# A nanobody at the surface of glutaredoxin 2

The target is bacterial glutaredoxin 2: MTLFTKPGCEKCHYITDKFDLPALGIREDILAPDNPEALAHLAWHELVDVAERELPILVLDDMSHISGAIKIKSYLSKQAVGA

The starting design is a nanobody (VHH): QVQLQESGGGLVQAGGSLRLSCAASGSVEGINEYDWDRQAPGKQRELVATIDKDDLPLYADSVKGRFTISRDNAKNTVYLQMNSLKPEDTAVYYCNAEELLPNGRYVKYWGQGTQVTVSS

In silico complex, binder last:
């Protein structure tokens, strides 16, 4: 799974601070000008327009996505309790 | 141990306002965030709003611009100001708190809920 974030995004920091992404098998791709690989990855998923409107974005293993911190929090909280 | 007590629910006409309160007591120093959830009859519980330890608010799209979450740290109380209420907002509203324990684990506490009914 991949979490798209950007620098200075408070809602993105909420997710990265609350959840242990490596433990959940989630890679963070930071959308910054000096990180063209993350920008290319976002474009490959066809999520550029979504990211212009809302961050963070979580891409699931089935290539579906969840946008917005509150929805991602709700999804990940169910996964973390599954231990 | 944390106890949560909701108040402020009731019957209100569409377009009206209510303010819900959630008073926290007990070992509140470890609370990392507060949430408001709601559940209408026959529907799944949905997360409405969150406020974390740094006062960052998050809102569901269905309530953005109408609801405001806030807290008063001196009173250990969280508020949900609900404006421009619609019949679709009719539900039992639950306060819940997440505590970060000294061992790094999280524990969640729930209130009993308060009924909000919005008539047309």
């Amino acid at each position: 799974m991949t979490l798209f974030t950007k620098p200075g995004c408070e809602k993105c920091h909420y997710i990265t601070d609350k959840f242990d992404l490596p433990a959940l098998g989630i890679r963070e791709d930071i959308l910054a000008p000096d990180n063209p690989e993350a920008l290319a990855h976002l474009a490959w998923h066809e999520l550029v327009d979504v990211a212009e409107r809302e961050l963070p974005i979580l891409v699931l293993d089935d290539m579906s996505h969840i946008s917005g911190a509150i929805k991602i929090k709700s999804y990940l909280s169910k996964q973390a309790v599954g231990a | 141990q944390v106890q949560l007590q909701e108040s402020g629910g009731g019957l209100v006409q569409a377009g009206g306002s209510l303010r819900l309160s959630c008073a926290a007591s007990g070992s509140v120093e470890g609370i990392n965030e507060y949430d408001w959830d709601r559940q209408a009859p026959g529907k799944q519980r949905e997360l409405v709003a969150t406020i974390d330890k740094d006062d960052l608010p998050l809102y569901a799209d269905s309530v953005k611009g109408r609801f405001t979450i806030s807290r008063d740290n001196a009173k250990n109380t969280v508020y949900l100001q609900m404006n421009s209420l619609k019949p679709e907002d009719t539900a039992v509203y639950y306060c819940n708190a997440e505590e970060l324990l000294p061992n790094g684990r999280y524990v969640k506490y729930w209130g009993q809920g308060t009924q909000v009914t919005v008539s047309s």

Residues are numbered sequentially along each chain, not by an antibody scheme. All structures and binding changes here are computed, and none has been checked by measurement.

The nanobody sits against a helical, lysine-rich surface. Its E33, D35 and E98 form salt bridges to target K18, K73 or both, and E33 also hydrogen-bonds to target Y14. CDR2 residues D52, L56 and L58 gather around that tyrosine, while L58 and framework L47 cover target I70. Each mutant is compared with the reference, the best design so far.

## G30->I

This CDR1 mutant ranks better and becomes the reference. Neither side chain holds a target contact, though binder K108 is no longer close to the like-charged target K73. Isoleucine restricts the backbone more than glycine, so the benefit may come indirectly through loop shape.

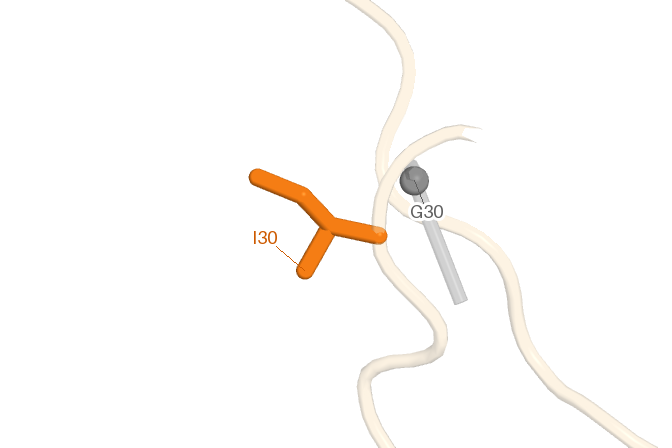
G30->I, with no target residue close enough to draw; close-ups show old side chains in gray, new ones in orange and target residues in blue. These views use one predicted model apiece and draw its polar contacts as dashes; the discussion ignores those that don't recur across predictions.

## Y59->D

Predicted binding is essentially unchanged, and the reference stays. Tyrosine and aspartate both merely graze target I70, suggesting that this CDR2 side chain contributes little.

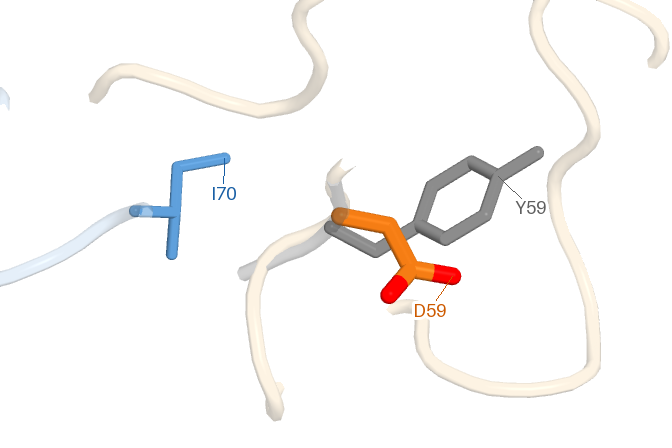
Y59->D beside target I70.

## L100->P + V107->I

The pair comes out ahead in the prediction and is carried forward. Neither CDR3 position engages the target before or after. Elsewhere, binder T50 now rests against target K73, while binder K53 and E98 gain salt bridges to target D17 and K73, respectively. A reshaped CDR3 may seat the binder better, but neither mutation can be credited alone.

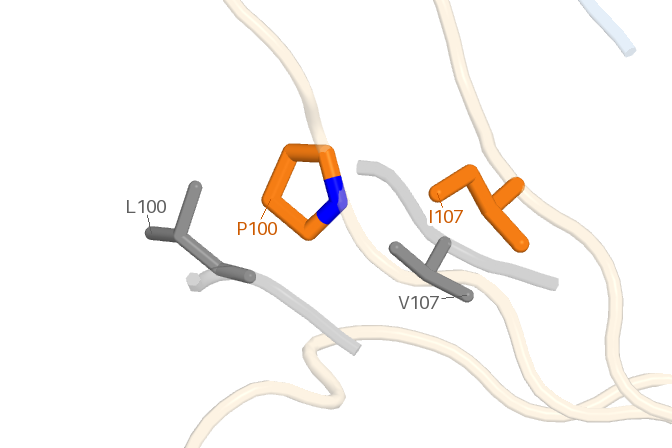
L100->P + V107->I, with the old binder laid onto the new pose and no target residue close enough to draw.

## T50->Y + L58->F + G104->F + R105->S

This mutant ranks far worse and is dropped. The binder adopts a different pose, with F104 against target L31, L39 and L42, away from the surface that G104 skirted. Y50 trades target K73 for K11 and I70, F58 keeps only part of the leucine's contacts, and S105 loses the arginine's contact with target G82. The added aromatic bulk may not fit the original arrangement.

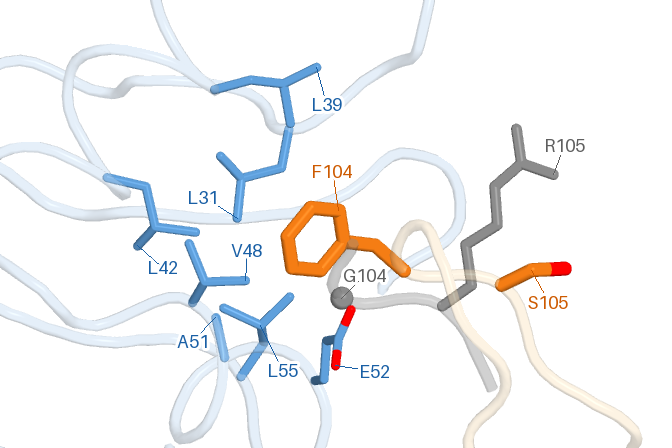
G104->F + R105->S, with the old binder laid onto the new pose, near target residues including L31, L39 and L42.

## N103->P + G104->M

The calculation strongly disfavors this pair, and the reference stands. Both original residues lightly touch target D20, but the mutant cannot be placed reliably. Proline and the loss of glycine may deny CDR3 a shape it needs.

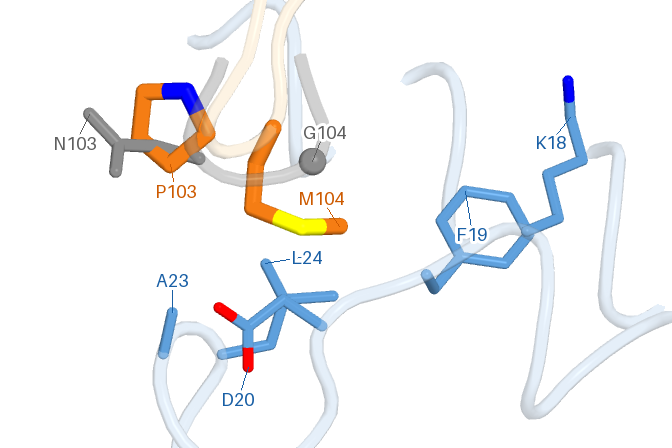
N103->P + G104->M near target K18, F19 and D20.

## V28->T + Y106->M + I107->P

Predicted binding is reduced, so these mutations are left behind. Binder Y106 hydrogen-bonds to the backbone of target K18 and lies against K18 and F19. Methionine keeps only the K18 packing, and binder T50 loses target K73. These uncompensated losses may explain the result, although positions 28 and 107, which make no steady contact, could act indirectly.

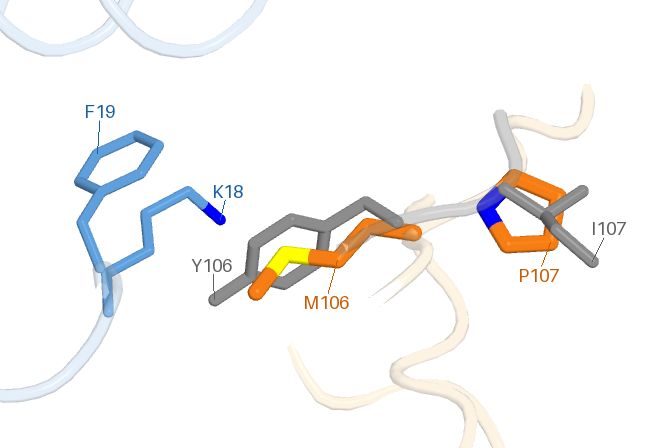
Y106->M + I107->P beside target K18 and F19.

## K53->H + E98->Y

This mutant falls far behind in the prediction and is discarded. In the reference, binder K53 pairs with target D17, and binder E98 with target K18 and K73. The mutant has no dependable pose, plausibly because tyrosine and a mostly neutral histidine cannot replace those charges.

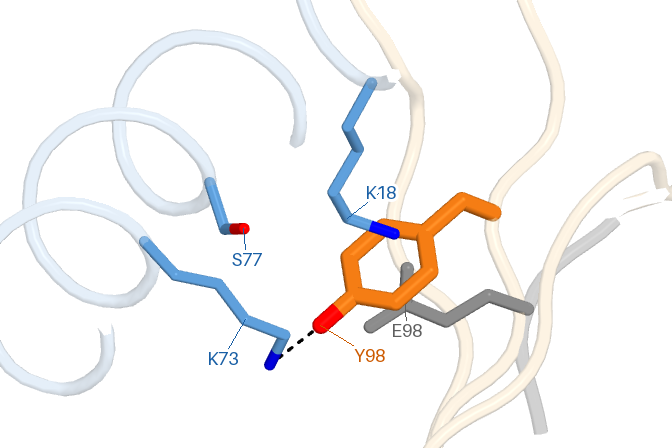
E98->Y near target K18, K73 and S77.

## D52->T + N103->K + G104->S + Y106->V

Predicted binding improves, making this the new reference. T52 keeps the aspartate's contact with target Y14, and K103 has no steady partner. V106 gives up the tyrosine's hydrogen bond, but S104, where glycine barely reached the target, now bonds to the backbone of target K18 and D20 and meets F19. Binder L56 shifts from target Y14 to K11.

A small polar side chain suits exposed backbone, so serine may compensate for the lost tyrosine, though its effect is not isolated.

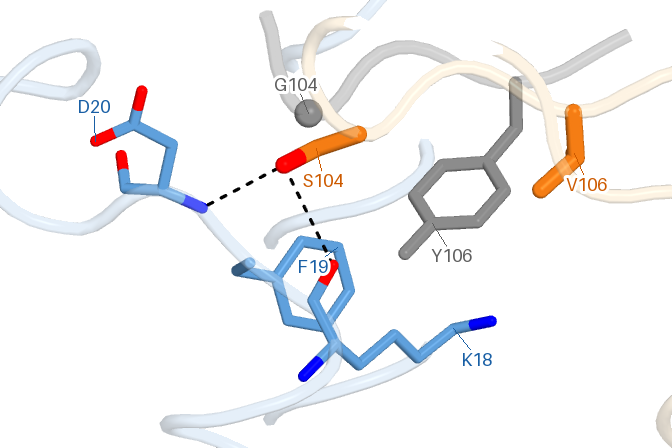
G104->S + Y106->V beside target K18, F19 and D20.

## E33->I + T50->Y + L58->V + E98->Q

The mutant ranks much worse and is not kept. No trustworthy pose emerges. It removes both glutamates that pair with target K18 and K73, replaces the threonine now hydrogen-bonded to K73, and shortens the leucine covering target Y14 and I70. Lost charge complementarity is a likely contributor.

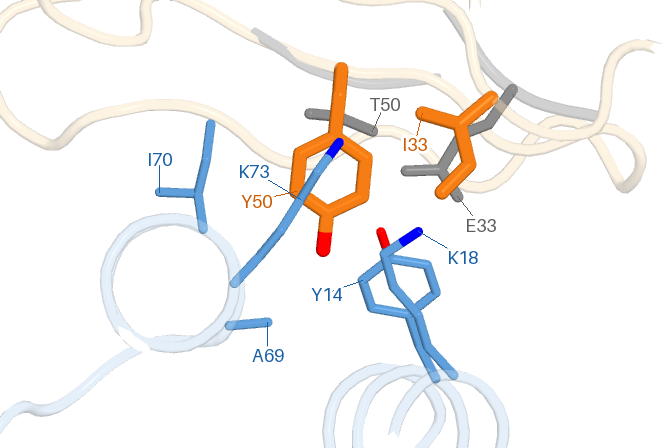
E33->I + T50->Y, with the mutant laid onto the earlier pose, near target Y14, K18, I70 and K73.

## E33->D + L56->F

This pair is predicted to bind much more weakly, leaving the reference in place. D33 retains the glutamate's interactions with target Y14, K18 and K73, and F56 lies against target E10 and K11 as leucine does. Binder K64 comes near the like-charged target K11, but the contacts do not readily explain so large a drop.

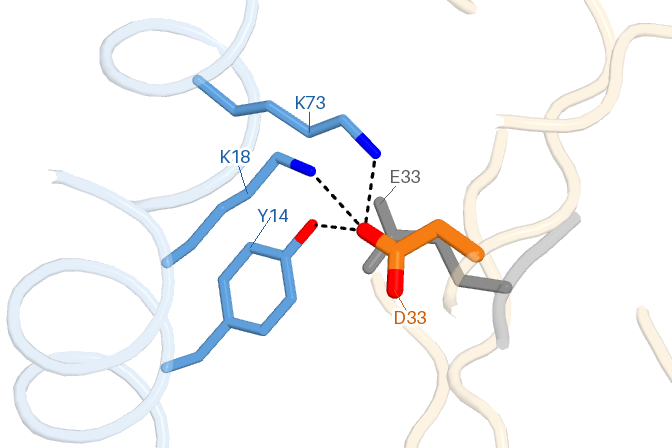
E33->D among target Y14, K18 and K73.

## I31->V + P102->R + V106->E

The calculation favors this mutant, which takes over as the reference. Positions 31 and 102 hold no target contact before or after, and E106, like valine, only brushes target K18. In the new model, however, binder K103 hydrogen-bonds to the backbone of target T16 and rests against D17, F19 and D20. Removing proline may let CDR3 settle closer, though the mutated residues' own contacts do not explain the gain.

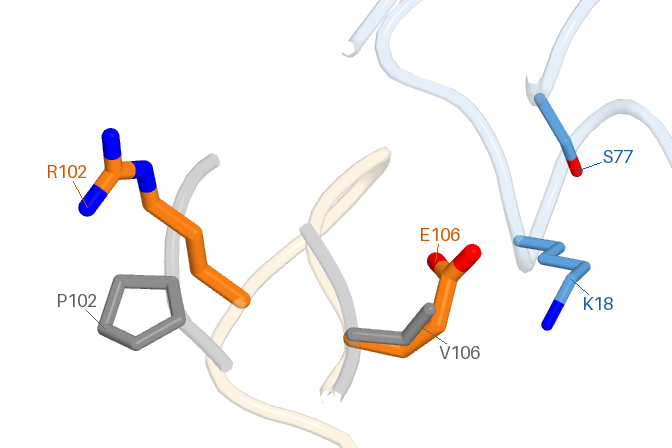
P102->R + V106->E, with target K18 and S77.

## L58->M + K103->R + S104->T + R105->S

Predicted binding drops sharply, and the reference is retained. M58 preserves the leucine's contacts, but CDR3 loses the hydrogen bonds from K103, S104 and R105 to the backbone of target T16, K18, D20 and A80. R103 makes only glancing contact, T104 and S105 make none steadily, and binder K53 loses target D17. The loop seems sensitive even to chemically similar replacements.

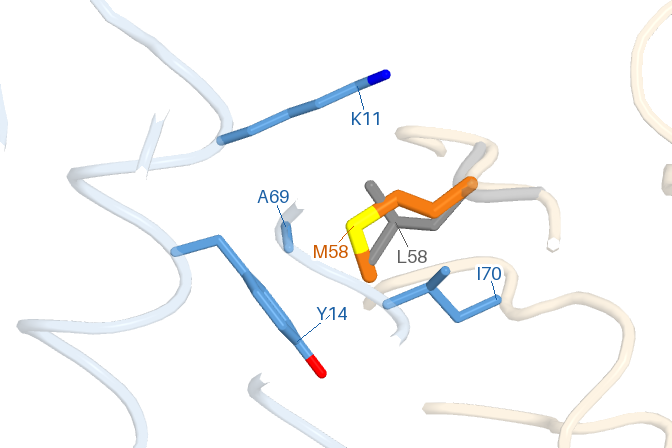
L58->M against target K11, Y14, A69 and I70.

## K53->N + E98->V

This mutant comes out behind in the prediction and is set aside. N53 loses the salt bridge to target D17, while V98 loses those to target K18 and K73 and only skims K18. As with histidine and tyrosine here, the missing charges probably matter.

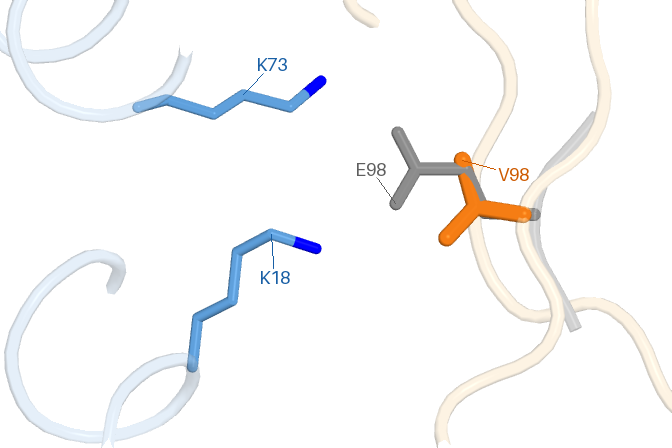
E98->V near target K18 and K73.

## D54->G + P100->L + I107->P

The combination ranks far worse and is not adopted. None of these positions holds a target contact in either design. Yet the binder loses the salt bridges from K53 to target D17 and from E98 to target K73, along with the S104 bond to target D20, while its L47 gains target S74. Changing glycine and proline content may distort the loops that present those side chains.

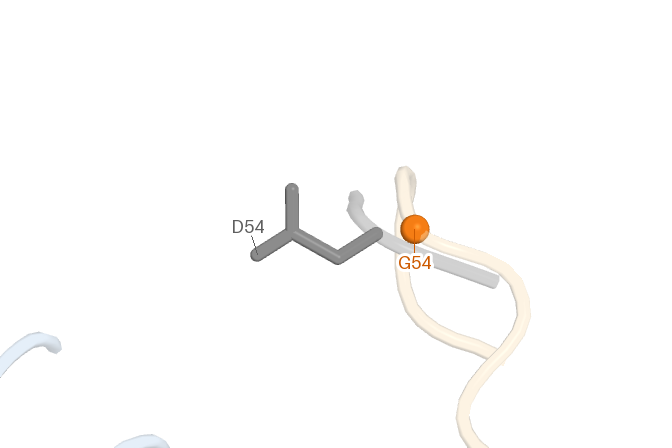
D54->G, with no target residue close enough to draw.

## T52->F

This single mutation is strongly disfavored by the calculation, so threonine stays. Phenylalanine keeps target Y14 and reaches D17, and binder L101 gains target K18 and F19. However, binder L56, K64 and S104 lose their links to target K11, E54 and D20, respectively. The ring seems too large for a site that accepts aspartate or threonine, pushing other contacts out of register.

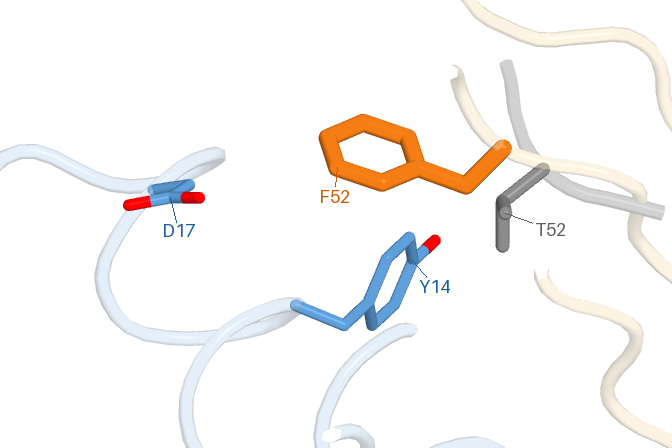
T52->F beside target Y14 and D17.

## T50->Y + L58->I + S104->T

The mutant lands far behind in the prediction and is rejected. Its placement is uncertain. Tyrosine replaces a compact hydrogen-bond partner of target K73, isoleucine alters the shape covering target Y14 and I70, and threonine adds a methyl group where serine meets the target backbone. Any of these could cause crowding.

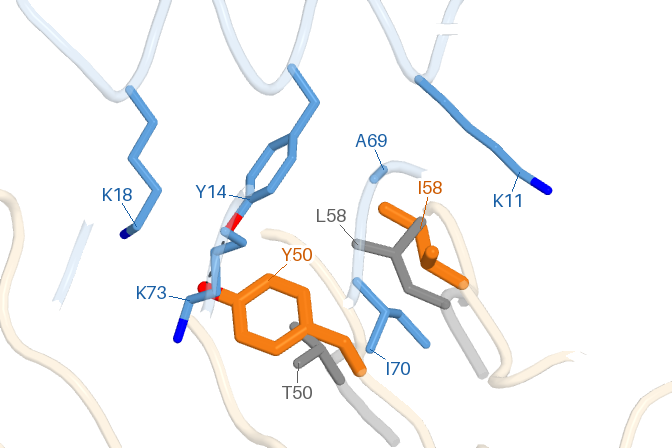
T50->Y + L58->I near target K11, Y14, I70 and K73.

## What the target asks of a binder

The best design overall is the reference established by I31->V + P102->R + V106->E: QVQLQESGGGLVQAGGSLRLSCAASGSVEIVNEYDWDRQAPGKQRELVATITKDDLPLYADSVKGRFTISRDNAKNTVYLQMNSLKPEDTAVYYCNAEEPLRKSREIKYWGQGTQVTVSS

It also carries G30->I, L100->P, V107->I, D52->T, N103->K and G104->S. It ranks far better than the start, and its interface is modelled with confidence.

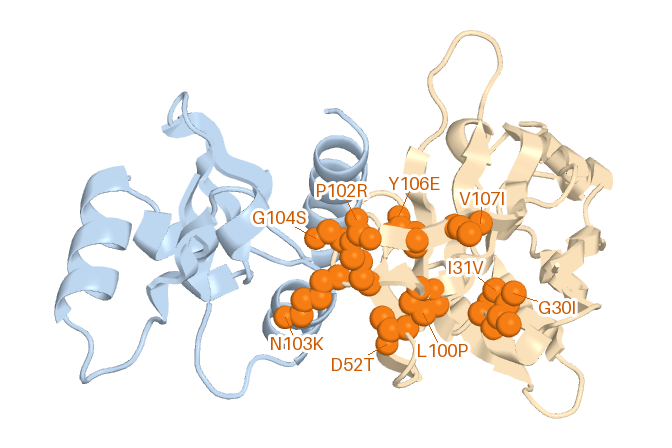
The final complex, with the target in pale blue, the binder in pale orange and side chains that differ from the start as orange spheres.

The predictions favor acidic binder residues at 33, 35 and 98 facing target K18 and K73, and lysine at 53 facing target D17. They favor leucines at 47, 56 and 58 over the patch around target K11, Y14 and I70, with compact threonines at 50 and 52. In CDR3, the favored design uses K103, S104 and R105 to hydrogen-bond to the target backbone.

The calculation argues against phenylalanine at binder position 52. Less directly, since these mutations come in groups, it argues against neutralizing 53 and 98, placing tyrosine at 50 or proline at 107, and using anything larger than serine at 104. Loop residues that never touch the target also deserve care, since changing them can shift predicted binding either way.